The starting design is a nanobody (VHH) directed at small nuclear ribonucleoprotein E from teleost fish. All structures and binding effects described here are computed, not measured.

Target sequence: MAYRGQGQKVQKVMVQPINLIFRYLQNRSRIQVWLYEQVNMRIEGCIIGFDEYMNLVLDDAEEVHMKTKNRKPLGRIMLKGDNITLLQSVSN

Starting design: QVQLQESGGGLVQAGGSLRLSCAASGITLRSNMLAWYRQTPGKQRERIAIISTGGNTLYVDSVKGRFTISRDDAKNTMYLQMNSLIPEDTAVYYCNLLKKLEYTAEDFWGRGTQVTVSS

Numbering is sequential along each chain, not by an antibody scheme. The binder's CDR2 and framework residue R47 meet a target helix around F22 and L25, while M33 in CDR1 rests on the target's G49. CDR3 lies across the target's strands, covering I48 and V57, hydrogen bonding to the backbone of R76 and M78, and forming salt bridges with D51 and R76. Substitutions are always in the binder, and each variant is compared with the working design, the best so far.

## Variant 1

This variant combines G54->K, T104->L and D107->P. G54 has no steady contact, T104 hydrogen bonds to the backbone of target R76, and D107 forms a salt bridge with the same arginine. The set is predicted to be highly detrimental to binding. No reliable pose emerges, possibly because both polar links to R76 are disturbed at once.

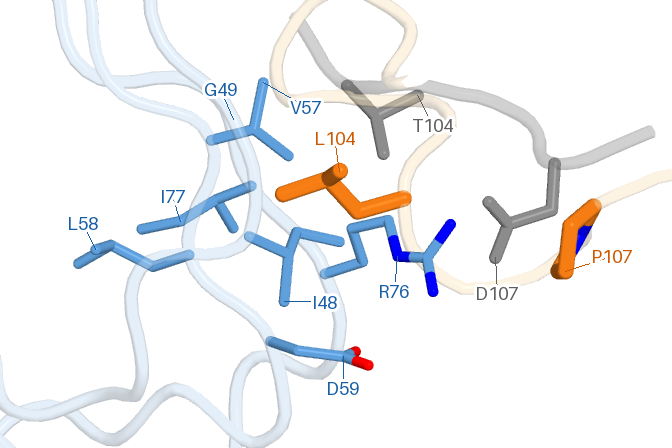
T104->L and D107->P laid onto the earlier pose near target V57, R76 and I77, with old side chains gray, new ones orange and target residues blue. The close-ups each come from a single predicted structure, whose polar contacts are dashed; the discussion ignores those that don't recur across predictions.

## Variant 2

E102->I replaces a residue that only grazes target M78, and Y103->L one that pairs with M78 backbone to backbone. On this prediction, the pair would weaken binding. The binder's placement becomes uncertain, and the contacts offer no clear cause, since leucine can make the same backbone bond.

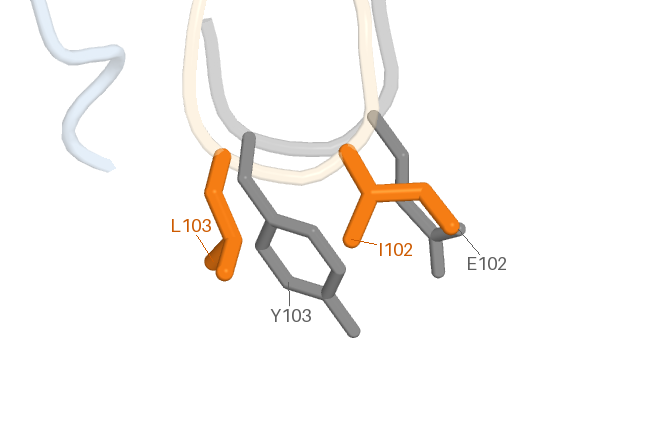
Y103->L and E102->I, with no target residue near enough to draw.

## Variant 3

L98->K alters a residue lying against target I48 and V57, and D107->T alters the partner of target R76. Against the working design, predicted binding is far worse, with no dependable pose. Placing a charge on a hydrophobic patch and removing a salt bridge could each contribute.

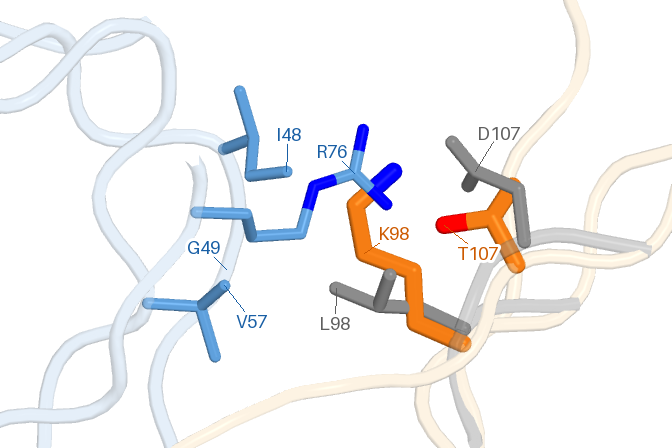
L98->K and D107->T laid onto the earlier pose near target I48, V57 and R76.

## Variant 4

The substitutions are Y59->F, Y103->W and A105->F. Y59 brushes target Q26, Y103 bonds to the M78 backbone, and A105 sits against V57. With these introduced, predicted affinity falls sharply. The model finds no settled arrangement; phenylalanine may be too large for the alanine's place, though its effect is not isolated.

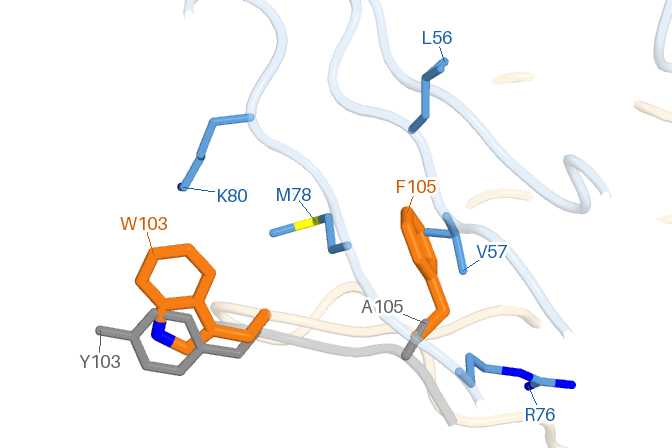
Y103->W and A105->F laid onto the earlier pose near target V57, R76 and M78.

## Variant 5

G54->K, at a position without a steady contact, is paired with Y103->S, at the backbone link to target M78. The pair is predicted to be detrimental to binding. The pose is unresolved, and the original contacts do not explain why.

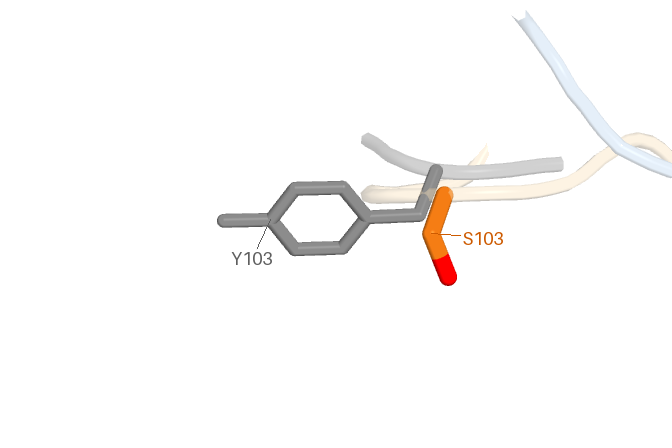
Y103->S, with no target residue near enough to draw.

## Variant 6

L58->Y, Y103->N and D107->N change residues touching, respectively, target F22 and L25, the M78 backbone, and R76. Together they would make binding much weaker on this prediction. No trustworthy pose results. Asparagine lacks the charge for the salt bridge, and tyrosine may crowd the helix.

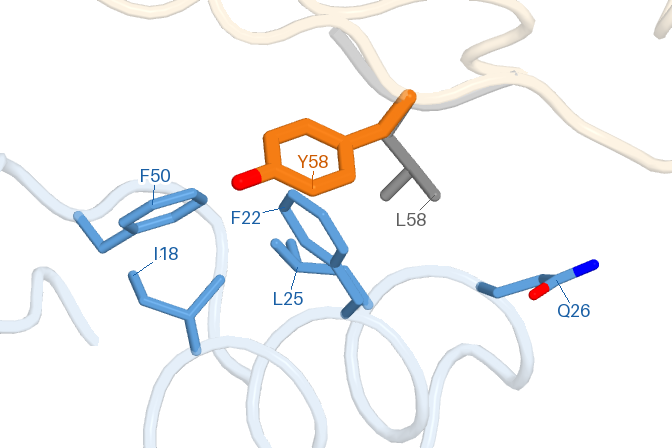
L58->Y laid onto the earlier pose near target F22, L25 and Q26.

## Variant 7

T53->S shortens a side chain hydrogen bonded to target E52, and L58->N replaces the leucine against target F22 and L25. Predicted binding is better than for the working design, and both are carried forward.

S53 keeps the hydrogen bond, while N58 touches F22 but not L25. Elsewhere, binder M33, I50 and K100 gain contact with target F50, F22 and M78, respectively. The smaller side chains may let the binder settle closer.

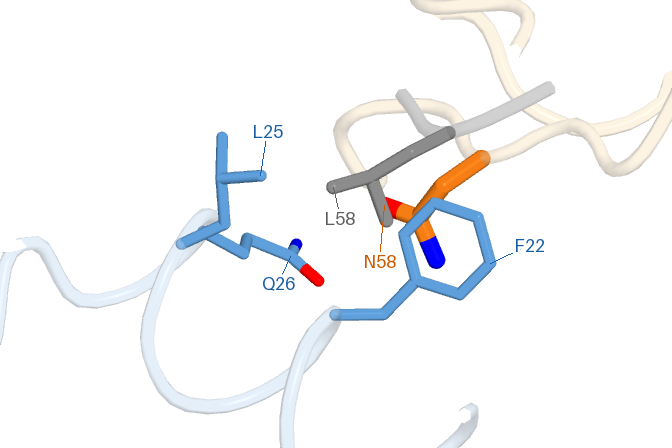
L58->N beside target F22, L25 and Q26.

## Variant 8

S53->T restores threonine opposite target E52, and K100->P replaces a lysine that touches target M78 and forms a salt bridge with D51. With both introduced, predicted affinity falls, and the pose is no longer well defined. Because the starting design accommodates T53, proline is the likelier cause: it removes the lysine's reach and constrains the loop.

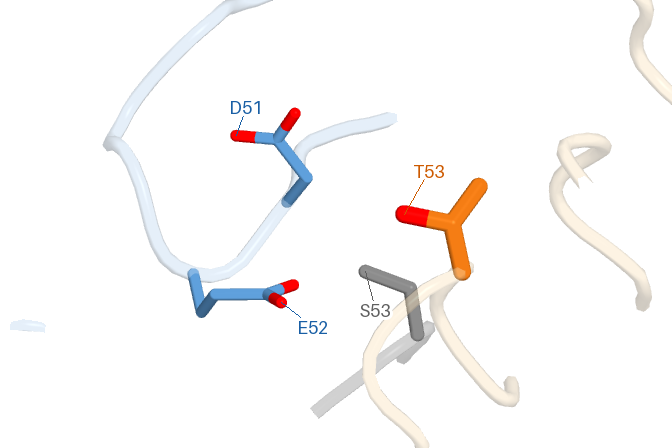
S53->T beside target D51 and E52.

## Variant 9

This variant carries S31->N, S52->T and K100->M. S31 has no steady contact, S52 touches target F50, and K100 meets D51 and M78. The set is predicted to benefit binding and joins the working design.

M100 lies against target F50, D51, N55 and V57, and T52 reaches F22 as well as F50. N31 remains uninvolved, and binder M33 trades contact with F50 for L25. Broader packing by the flexible, uncharged methionine plausibly outweighs the lost salt bridge, although T52 may share the credit.

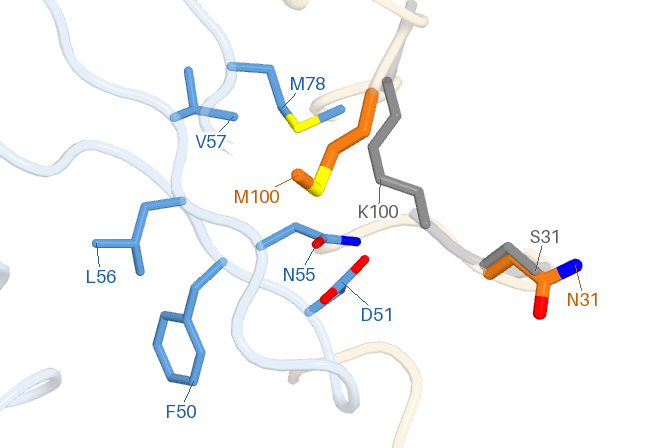
K100->M and S31->N, shown with target F50, D51, N55 and V57.

## Variant 10

The substitutions are S53->N, N58->M and Y103->L. S53 now only skims target D51 and E52, N58 touches F22, and Y103 bonds to the M78 backbone. On this prediction, the combination would weaken binding.

N53 stays marginal, M58 still meets F22, L103 keeps the backbone bond, and binder M33 regains target F50. These similar contacts leave the decline unexplained.

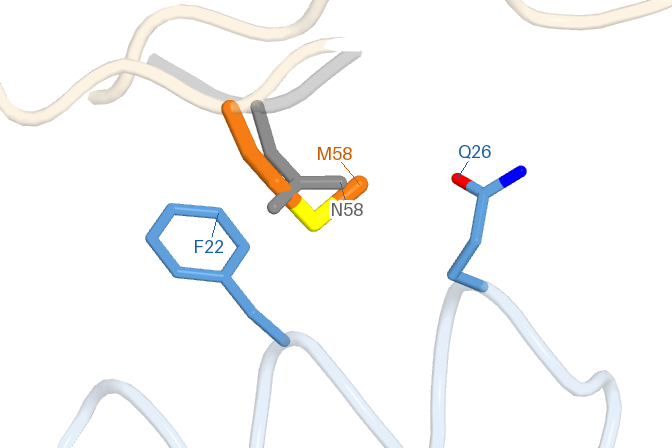
N58->M beside target F22 and Q26.

## Variant 11

M100->K, E102->F and A105->L are combined. M100 covers target F50, D51, N55 and V57, E102 grazes M78, and A105 abuts V57. Predicted binding is far worse than for the working design, and the binder cannot be placed reliably. Lysine at 100 is accommodated in earlier designs, so the bulk at 105 or the loss of E102 probably contributes.

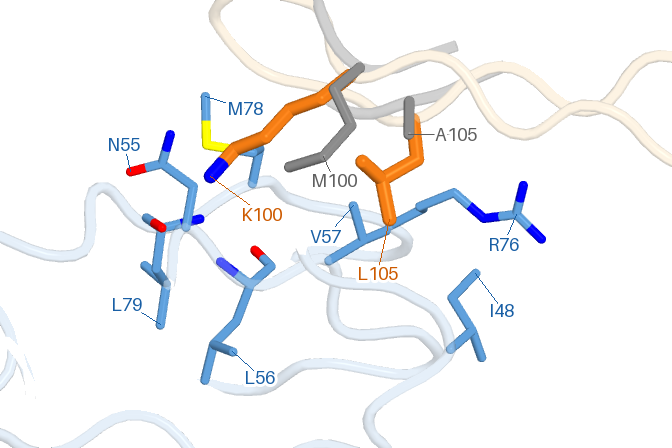
M100->K and A105->L laid onto the earlier pose near target N55, V57 and M78.

## Variant 12

S53->K, N58->L and L101->H alter residues that, respectively, skim target D51 and E52, touch F22, and brush M78. With these introduced, predicted affinity falls.

K53 lies against D51 and E52 without a salt bridge, L58 spreads over F22, L25 and Q26, and H101 remains peripheral. However, binder M33 loses target L25, R47 loses its hydrogen bond to the L25 backbone, and I50 loses F22. The local gains may come from displacing these neighbors from the helix.

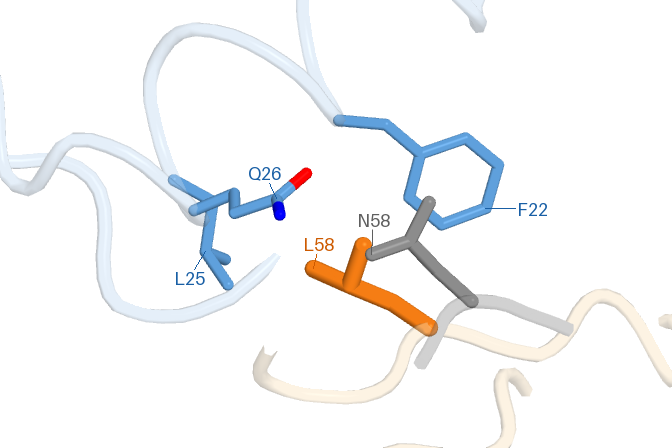
N58->L beside target F22, L25 and Q26.

## Variant 13

M33->Q alone replaces a methionine resting on target L25 and G49. It is predicted to be beneficial for binding and is retained.

Q33 hydrogen bonds to the backbone of target I48 and F50. The glutamine amide can both donate and accept hydrogen bonds, which likely suits the exposed backbone of this strand better than a nonpolar side chain does.

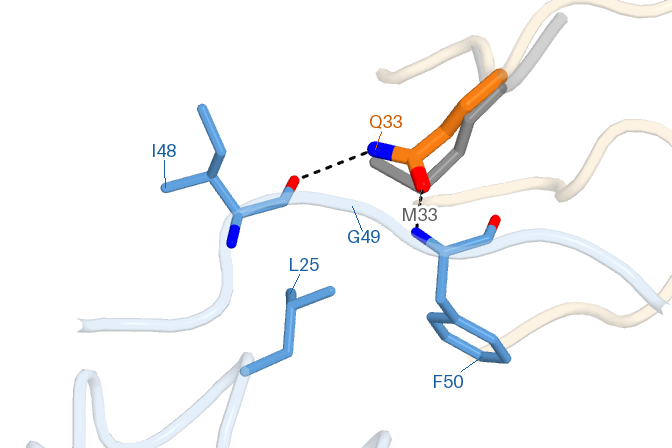
M33->Q beside target L25, I48, G49 and F50.

## Variant 14

Y59->P and Y103->R replace two tyrosines. Y59 now makes a backbone hydrogen bond to target Q26, and Y103 pairs with the M78 backbone. On this prediction, the pair would strengthen binding, so both are kept.

R103 preserves the backbone pairing, whereas P59 makes only slight contact with Q26. The contacts do not account for the gain, which cannot be assigned to either substitution.

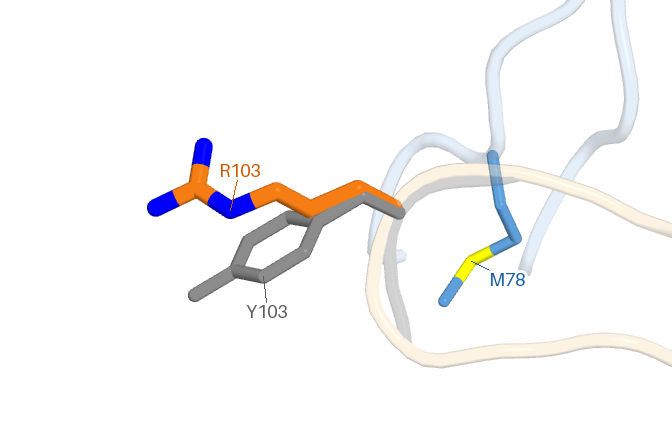
Y103->R beside target M78.

## Variant 15

L101->M changes a residue at the fringe of target M78, and D107->G changes the salt bridge partner of R76. Relative to the working design, predicted binding is worse. M101 is as peripheral as the leucine, while G107 hardly reaches R76, making the lost charge pair the likely cause.

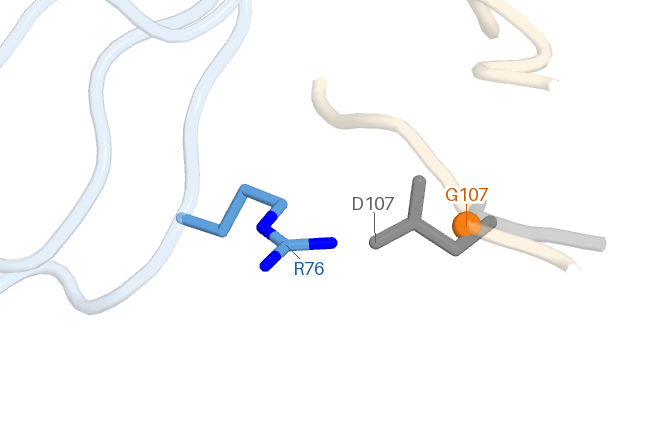
D107->G beside target R76.

## Variant 16

E102->G alone removes a side chain that only grazes target M78. With it introduced, predicted affinity falls steeply.

G102 also just grazes M78, and binder M100 loses contact with target N55. So small a change in contacts hardly explains the drop. Glutamate may help through the shape or charge of CDR3, consistent with the declines in variants carrying isoleucine or phenylalanine here.

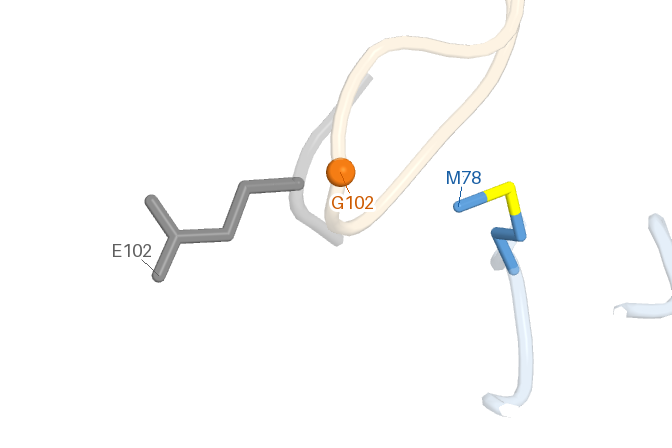
E102->G beside target M78.

## Final design and target preferences

The best design overall is variant 14, which carries S31->N, M33->Q, S52->T, T53->S, L58->N, Y59->P, K100->M and Y103->R. It is predicted to bind far better than the starting design, with a confidently modelled interface.

Final design: QVQLQESGGGLVQAGGSLRLSCAASGITLRNNQLAWYRQTPGKQRERIAIITSGGNTNPVDSVKGRFTISRDDAKNTMYLQMNSLIPEDTAVYYCNLLKMLERTAEDFWGRGTQVTVSS

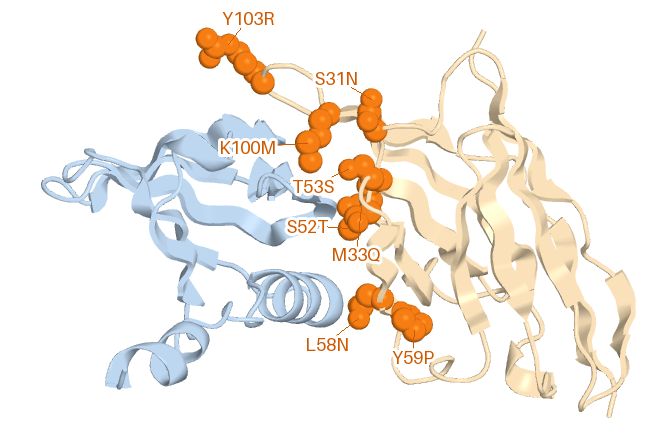
The final complex, with the target pale blue, the binder pale orange and side chains that differ from the start as orange spheres.

On the target's strands, the predictions favor hydrophobic packing bordered by polar bonds. Binder L98 covers target I48 and V57, a small A105 fits against V57, and M100 spans F50, D51, N55, V57 and M78. Q33, the only gain shown in isolation, bonds to the backbone of I48 and F50. Binder R103 and T104 hold the backbone of target M78 and R76, and the acidic D107 pairs with the R76 side chain.

At the helix, the predictions favor modest side chains around target F22, supplied by binder I50, T52, N56 and N58. N58 also hydrogen bonds to target Q26, and binder R47 to the L25 backbone.

The predictions argue most directly against glycine at binder position 102, despite that position's slight contact. Variants that replace D107, put lysine at 98 or proline at 100, enlarge A105, or exchange N58 for a hydrophobic residue also fare worse, although each of these changes is tested only in combination.